# Nanobody substitutions against a viral GIY-YIG domain protein

The surface this nanobody covers lies toward the C-terminal end of its target, where a helix, a strand and neighbouring loops come together. The target is a GIY-YIG domain-containing protein from a viral metagenome, and the sequence shown may be just one domain of it.

Target sequence: MWNVYLLEDLDHKRTYVGATLDIHRRLLQHNGIQAGGARATSGREWSRVCHVTGFPHQKSALQFEWKWKNLSKKEVGKTALGRRIQALIVLLNLEQSTSKATDYKEYVDNLQVVWEDSRNVVDV

Starting nanobody: QVQLQESGGGLVAAGGSLRLSCAASGNVSRIKITGWYRQAPGKERELVASITSLGDTNYADSVKGRFTISRDNAKNTVYLAMASLKPEDTAVYYCAAYRNYISAPPALLRLFANYWGQGTQVTVSS

Predicted complex (target, then binder):
Amino acid sequence: MWNVYLLEDLDHKRTYVGATLDIHRRLLQHNGIQAGGARATSGREWSRVCHVTGFPHQKSALQFEWKWKNLSKKEVGKTALGRRIQALIVLLNLEQSTSKATDYKEYVDNLQVVWEDSRNVVDV
Amino acid sequence: QVQLQESGGGLVAAGGSLRLSCAASGNVSRIKITGWYRQAPGKERELVASITSLGDTNYADSVKGRFTISRDNAKNTVYLAMASLKPEDTAVYYCAAYRNYISAPPALLRLFANYWGQGTQVTVSS
């Protein structure tokens, strides 16, 4: 099952959005414990803030990932994490990720947001 | 578009009972979670209880054993049965609806609500 996930580094300065079939293995890769990380995450330690699942196929997950990144660029909040969370809230209020994407109401498994960070309050 | 209308609030003596109703209209098939929140003067809005479209329920510790959330799918209505009411339960009660399943701490769950009702006042006299 495809997941779109949000990482934050330990210093709370950087964030990363990605998509994967295996969120556990992918985190190990981003942290340099296993091969196959990303240039943007190299040299830092990361934890997963949340992930989104329920996508009918890879294409829908990749479209959601792209839109999340695109909306994040438009946010003007104080912290990188806050901008990502505000973008996610905006994205979840849309009917579909992009103009050609499958409408969310057609998802058989429904979108699910799973919060994983121990903090209960973020600055949005 | 979904509209939420709360009803059933009022004045009740301590130890008494009330049942709040949240009637949903519009694209109601899209609702995955309905939650009851409350807000006392000068305080933040807090989650009281929630129910998913699959029937899973959750309660704030302060109301467990006294409040029951339930759903009538035929009426598109979610209820909050409140028993053994205390003055501390005095607040405006709000219904919230979610288009997505969200697994998050209560403070963060509030951020993801898509629709809110106008609120209904509950006043518990001592």
């Amino acid at each position: 099952m495809w997941n779109v996930y949000l990482l934050e580094d330990l210093d709370h300065k950087r964030t990363y959005v990605g998509a994967t079939l295996d969120i556990h293995r992918r985190l190990l890769q981003h942290n340099g414990i296993q091969a196959g990380g990303a240039r943007a995450t190299s040299g830092r330690e990361w934890s997963r803030v949340c992930h989104v699942t329920g996508f009918p196929h890879q294409k829908s997950a990749l479209q959601f990932e792209w839109k999340w990144k695109n909306l994040s660029k438009k946010e003007v909040g104080k912290t990188a994490l806050g901008r990502r969370i505000q973008a996610l809230i905006v994205l979840l209020n849309l009917e579909q990720s992009t103009s050609k994407a499958t409408d969310y109401k057609e998802y058989v498994d429904n979108l699910q947001v799973v919060w994983e960070d121990s903090r209960n309050v973020v600055d949005v | 578009q979904v509209q939420l209308q709360e009803s059933g609030g009022g004045l009740v003596a301590a130890g008494g009972s009330l049942r709040l109703s949240c009637a949903a209209s519009g694209n109601v098939s899209r609702i995955k979670i309905t939650g009851w929140y409350r807000q006392a003067p000068g305080k933040e809005r807090e989650l009281v209880a929630s129910i998913t479209s699959l029937g899973d329920t959750n309660y704030a510790d302060s109301v467990k054993g006294r409040f029951t959330i339930s759903r009538d799918n035929a009426k598109n209505t979610v209820y909050l049965a409140m028993a053994s009411l205390k003055p501390e339960d005095t607040a405006v009660y709000y219904c919230a609806a979610y288009r997505n399943y969200i697994s998050a701490p209560p403070a963060l769950l509030r951020l993801f609500a898509n629709y809110w009702g106008q609120g209904t006042q509950v006043t518990v006299s001592s």

All structures and binding effects here are model predictions, so experiments might show something different. Residues are numbered sequentially along each chain, without an antibody numbering scheme. Each trial makes one substitution in the parent sequence, meaning the best design so far, and is compared with it.

## Trial 1: S103Y

What is the expected binding outcome of S103Y? Binding probably improves. Binder position 103, in CDR3, forms backbone hydrogen bonds with V113 and W115 on the target's strand. Tyrosine keeps these and lays its ring against target Q112 and V114, plausibly covering surface that serine is too small to reach. Nearby, binder L108 gains contact with target V121, and binder F112 with target V113. S103Y joins the parent sequence.

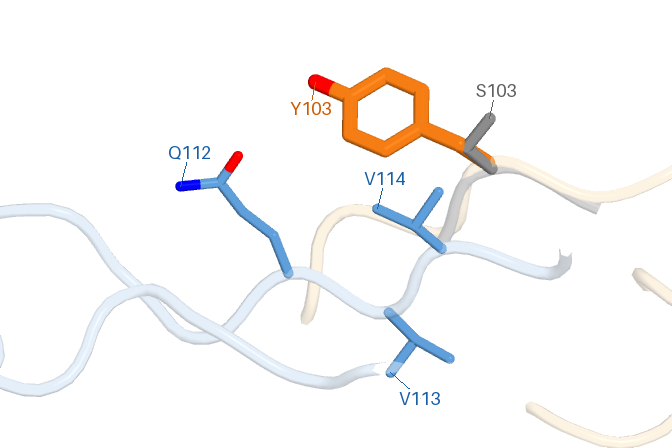
S103Y is shown with the old side chain in gray, the new one in orange, and target Q112, V113 and V114 in blue. In every panel, a dashed line is a polar contact in that particular model; the description keeps to bonds found in a majority of the models.

## Trial 2: N58D

What does N58D do to binding? Nothing notable; predicted binding holds steady. This CDR2 position has no stable contact with the target as either asparagine or aspartate, which may be why the added negative charge matters little. The parent sequence keeps N58.

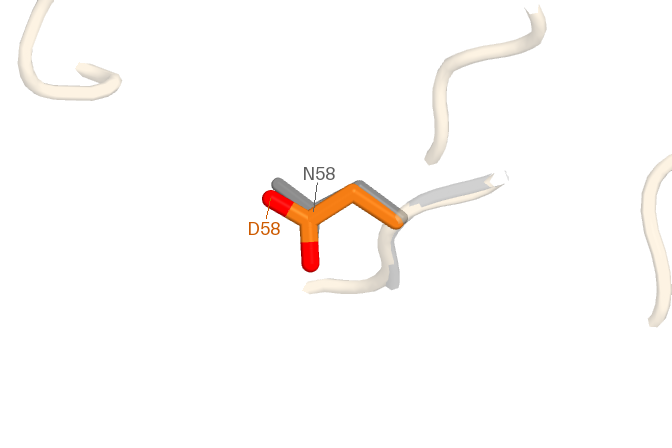
N58D is shown with no target residue near enough to draw.

## Trial 3: L111I

Should I prioritize L111I when choosing which binders to make? There is no particular reason to, as predicted binding is unchanged. The binder's L111, in CDR3, only grazes target I89 and V124. Isoleucine sits more firmly against I89, but binder F112 loses contact with target L88, so the two shifts may cancel. Leucine stays.

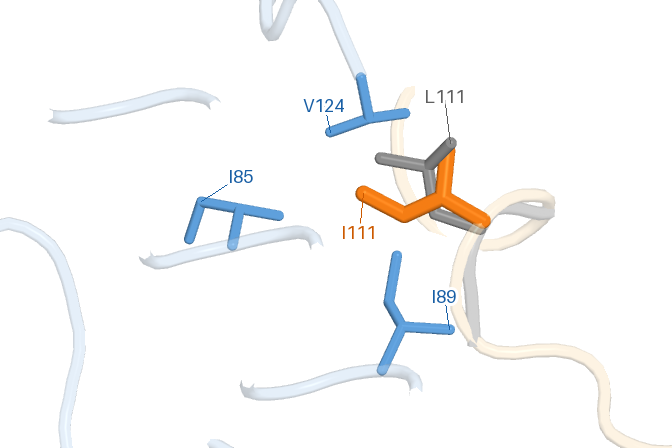
L111I is shown near target I85, I89 and V124.

## Trial 4: L108D

Does L108D compromise binding relative to the parent sequence? Yes, predicted binding falls sharply. The CDR3 leucine rests against target W115, N120 and V121, whereas the aspartate variant cannot be placed on the target with confidence. Its contacts are therefore unknown, but a charged group is likely costly in this largely nonpolar patch, where it would give up water with little in return. L108D is discarded.

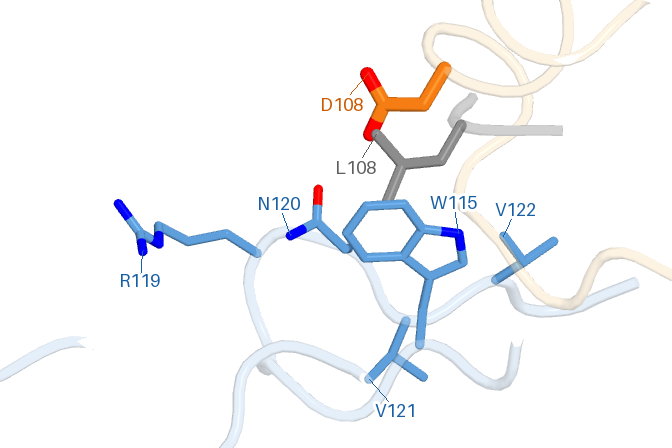
L108D is shown with target W115, R119, N120, V121 and V122.

## Trial 5: I102Y

Would I102Y tighten or loosen the grip on the target? Neither, according to the prediction. Binder I102, in CDR3, lies against target V113, and tyrosine also reaches L92 on the helix. Meanwhile, binder Y103 loses contact with target Q112, and binder L108 with target N120 and V121. The larger ring seems to trade some contacts for others, and the parent sequence keeps I102.

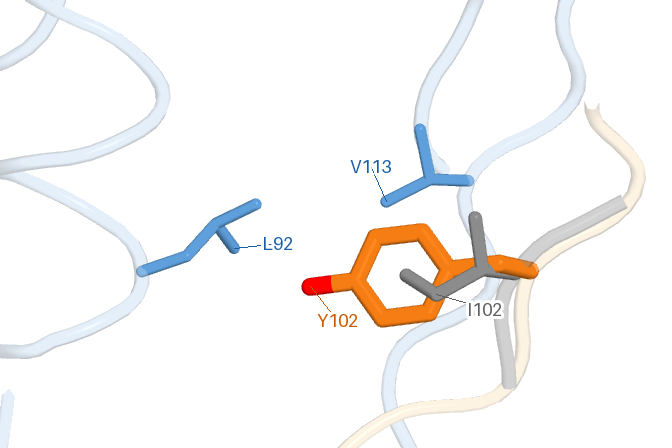
I102Y is shown beside target L92 and V113.

## Trial 6: L111M

Can you tell me whether L111M improves or worsens binding to the target? Neither; it looks neutral in the model. Where the binder's leucine only brushes target I89 and V124, the flexible methionine settles against target I85, I89 and W115. These nonpolar partners suit it, yet the added contact brings no clear benefit. L111M is not carried forward.

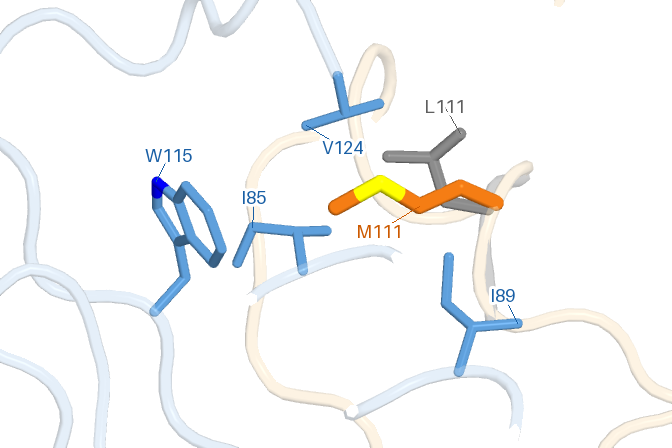
L111M is shown with target I85, I89, W115 and V124.

## Trial 7: R99H

What is the expected binding outcome of R99H? Binding probably diminishes. Binder R99, in CDR3, forms a salt bridge with target E95, lies against N93, and hydrogen-bonds to the backbone of L92, N93 and L94. Histidine, shorter and mostly uncharged, holds no steady contact.

Binder R30 also loses its salt bridge to E95, while binder L108 and F112 lose contact with target V121 and V113, respectively. Arginine's reach and charge appear to secure this end of the target helix, and R99 stays.

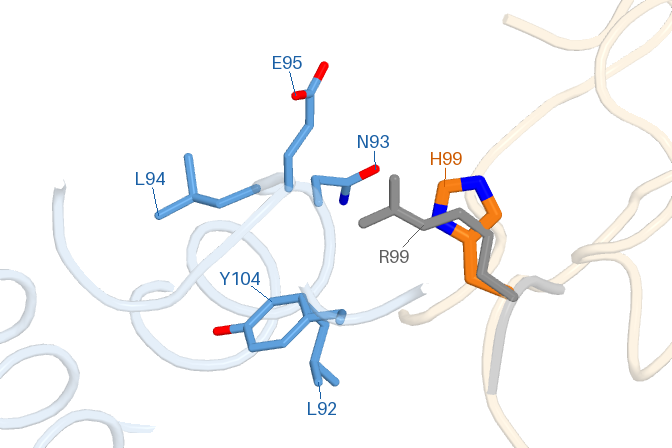
R99H is shown with target L92, N93, L94, E95 and Y104.

## Trial 8: Y101F

What does Y101F do to binding? Predicted binding stays about level. Removing the hydroxyl from this CDR3 residue preserves its backbone hydrogen bonds to target L111 and V113 and its contact with Q112. Only the contact with target N110 goes, suggesting that both it and the hydroxyl are dispensable. The parent sequence retains Y101.

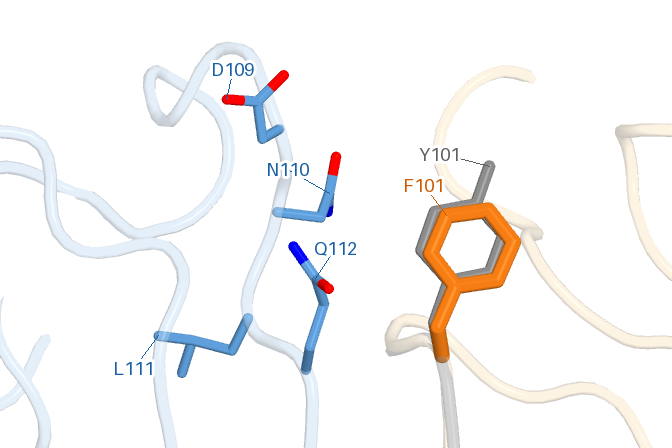
Y101F is shown alongside target D109, N110, L111 and Q112.

## Trial 9: Y103W

Should I prioritize Y103W? Not especially, since binding is expected to stay the same. Tryptophan keeps the backbone pairing with target V113 and W115 and still covers V114, while a hydrogen bond to Q112 replaces tyrosine's packing there. Binder R99 loses its bond to the backbone of target N93. The bigger ring offers no evident net gain, so Y103 remains.

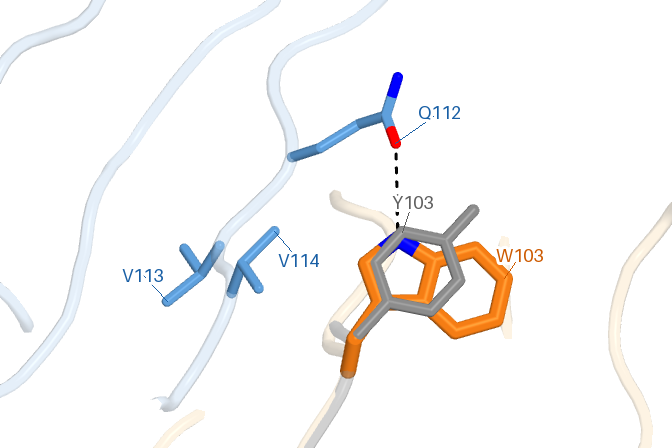
Y103W is shown next to target Q112, V113 and V114.

## Trial 10: L108I

Does L108I compromise binding relative to the parent sequence? No, it is a predicted improvement. Isoleucine keeps leucine's contacts with target W115, N120 and V121 and adds V122. It is just as nonpolar but branches closer to the backbone, a shape that may fit this patch more snugly. L108I joins S103Y in the parent sequence.

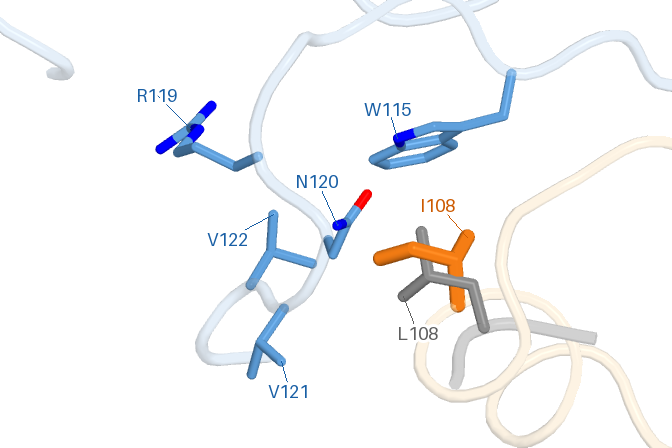
L108I is shown with target W115, R119, N120, V121 and V122.

## Trial 11: F112I

Would F112I tighten or loosen the grip on the target? It is predicted to loosen it. Binder F112, in CDR3, presses against L88, I89 and L92 on the target helix, while isoleucine only skims target L92 and W115.

Elsewhere, binder A107 gains contact with target N120 as binder I108 loses it, and binder N114 forms a hydrogen bond to the backbone of target L92. These shifts apparently cannot replace a broad ring on a hydrophobic helix face. F112 is kept.

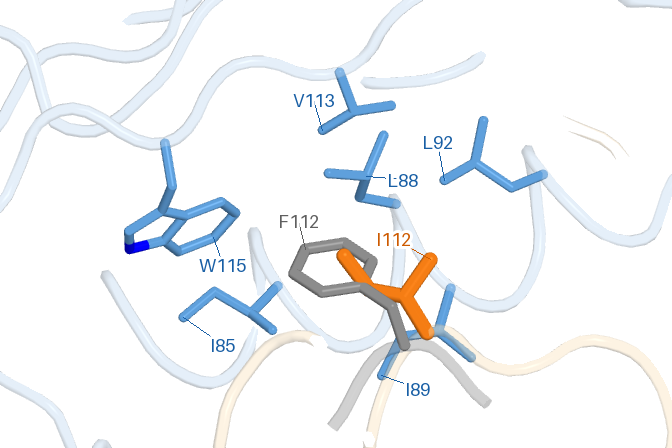
F112I is shown with target I85, L88, I89, L92, V113 and W115.

## Trial 12: Y103H

Can you tell me whether Y103H improves or worsens binding? It looks neutral in the prediction. Histidine preserves the backbone pairing and the contact with target V114, and it hydrogen-bonds to target Q112 where tyrosine packs. A smaller, more polar ring seems sufficient. Binder I108 loses contact with target V122 at no clear cost, so that contact alone may not explain the gain from L108I. Y103 stays.

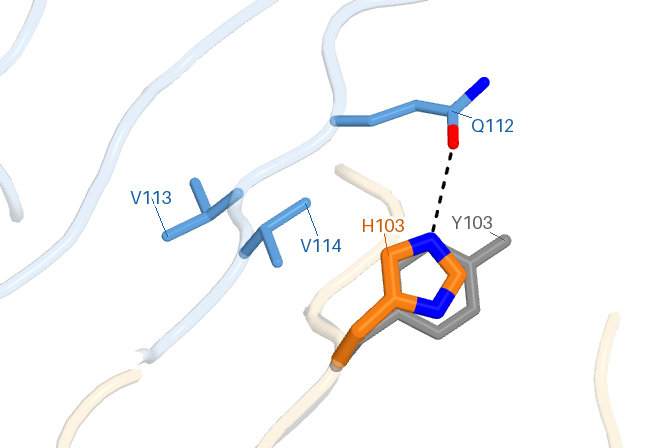
Y103H is shown next to target Q112, V113 and V114.

## Trial 13: A107S

What is the expected binding outcome of A107S? Binding is probably unchanged. Binder A107, in CDR3, makes only glancing contact with target N120 and V121. Serine adds a hydrogen bond to the N120 backbone, but this may merely replace a bond to water. The substitution is not adopted.

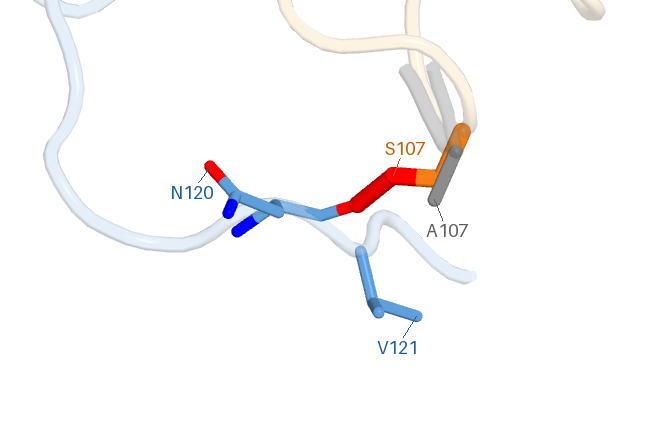
A107S is shown near target N120 and V121.

## Trial 14: A107P

What does A107P do to binding? Very little, by the model's estimate. Proline turns alanine's light touch on target N120 into closer packing, and it restricts the binder's backbone. With alanine, serine and proline faring alike, this position seems tolerant of small residues. The parent sequence keeps A107.

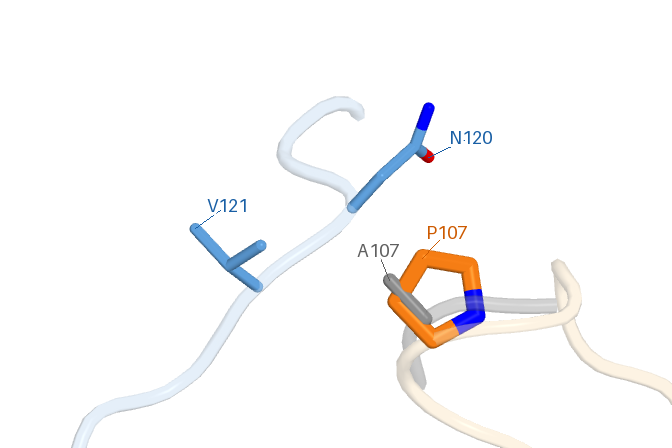
A107P is shown near target N120 and V121.

## Trial 15: P105R

Should I prioritize P105R? No, deprioritize it, because predicted binding falls. Binder P105, in CDR3, rests against target W115 and N120. Arginine instead hydrogen-bonds to N120 and to the backbone of target D117, S118 and R119, and lies against S118. The W115 contact disappears, as does the contact between binder I108 and target V121. Proline's nonpolar packing, and perhaps its rigidity, seem worth more than the new polar bonds. P105 remains.

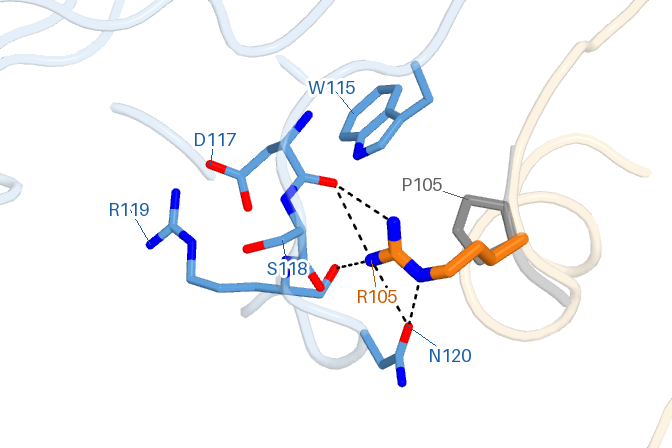
P105R is shown with target W115, D117, S118, R119 and N120.

## Trial 16: Y103F

Does Y103F compromise binding relative to the parent sequence? No, it is predicted to match it. Phenylalanine reproduces tyrosine's packing on target Q112 and V114 and its backbone bonds to V113 and W115. Every aromatic residue tried here fares similarly, which suggests that the advantage over serine comes from having a ring. Y103 is retained.

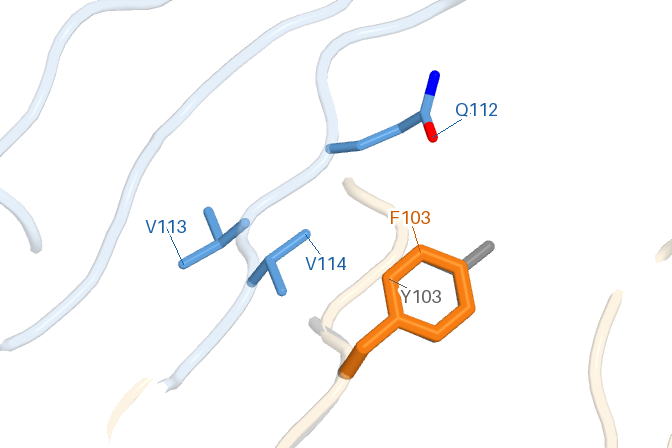
Y103F is shown next to target Q112, V113 and V114.

## Trial 17: L111F

Would L111F tighten or loosen the grip on the target? The model expects it to loosen. In the current parent sequence the binder's L111 lies against target V124, and phenylalanine does too, so the contacts do not explain the decline. Isoleucine and methionine are tolerated here, albeit in an earlier parent sequence, hinting that a rigid ring is harder to accommodate. Leucine stays.

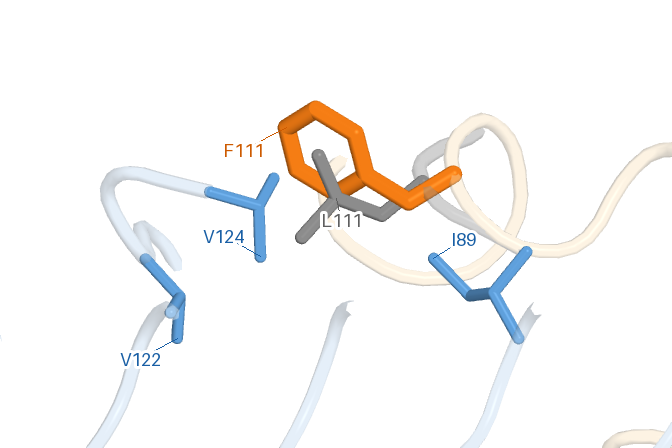
L111F is shown with target I89, V122 and V124.

## Trial 18: N114S

Can you tell me whether N114S improves or worsens binding? Neither; predicted binding is about the same. Binder N114, in CDR3, has only slight contact with target N93, while serine forms a hydrogen bond to it. Both side chains are small and polar, and the bond appears to add little. The parent sequence keeps N114.

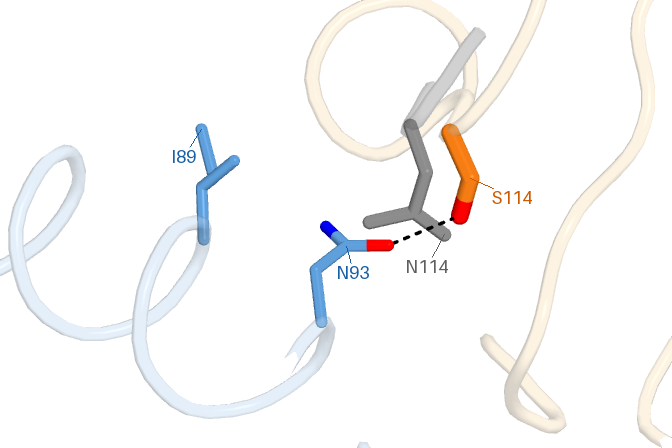
N114S is shown beside target I89 and N93.

## The overall best design

The best design carries S103Y and L108I. It is predicted to bind far better than the starting nanobody, and its interface is modelled with confidence.

Final nanobody: QVQLQESGGGLVAAGGSLRLSCAASGNVSRIKITGWYRQAPGKERELVASITSLGDTNYADSVKGRFTISRDNAKNTVYLAMASLKPEDTAVYYCAAYRNYIYAPPAILRLFANYWGQGTQVTVSS

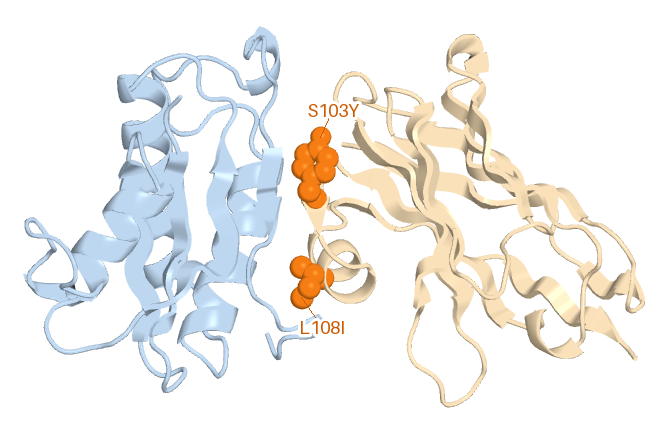
The final complex is shown with the target in pale blue, the binder in pale orange, and the side chains that differ from the start as orange spheres.

## What this target wants from a binder

The predictions favor a CDR3 that pairs with the target's strand through the backbone of binder positions 101 and 103. An aromatic ring at 103 covers target Q112 and V114, with tyrosine, phenylalanine, tryptophan and histidine performing alike. Position 101 accepts tyrosine or phenylalanine.

Around this pairing, the predictions favor well-fitted nonpolar side chains on the binder: proline at 105 against target W115, isoleucine at 108 against W115 and the N120 to V122 loop, and phenylalanine at 112 against L88, I89 and L92. At the end of the target helix they favor arginine at binder position 99, which joins binder R30 in pairing with target E95.

Binder positions 58, 102, 107 and 114 tolerate the substitutions tried, and 111 accepts leucine, isoleucine or methionine. The predictions argue most strongly against aspartate at 108, and also against histidine at 99, arginine at 105, phenylalanine at 111 and isoleucine at 112. They give no reason to chase extra hydrogen bonds at the expense of nonpolar packing.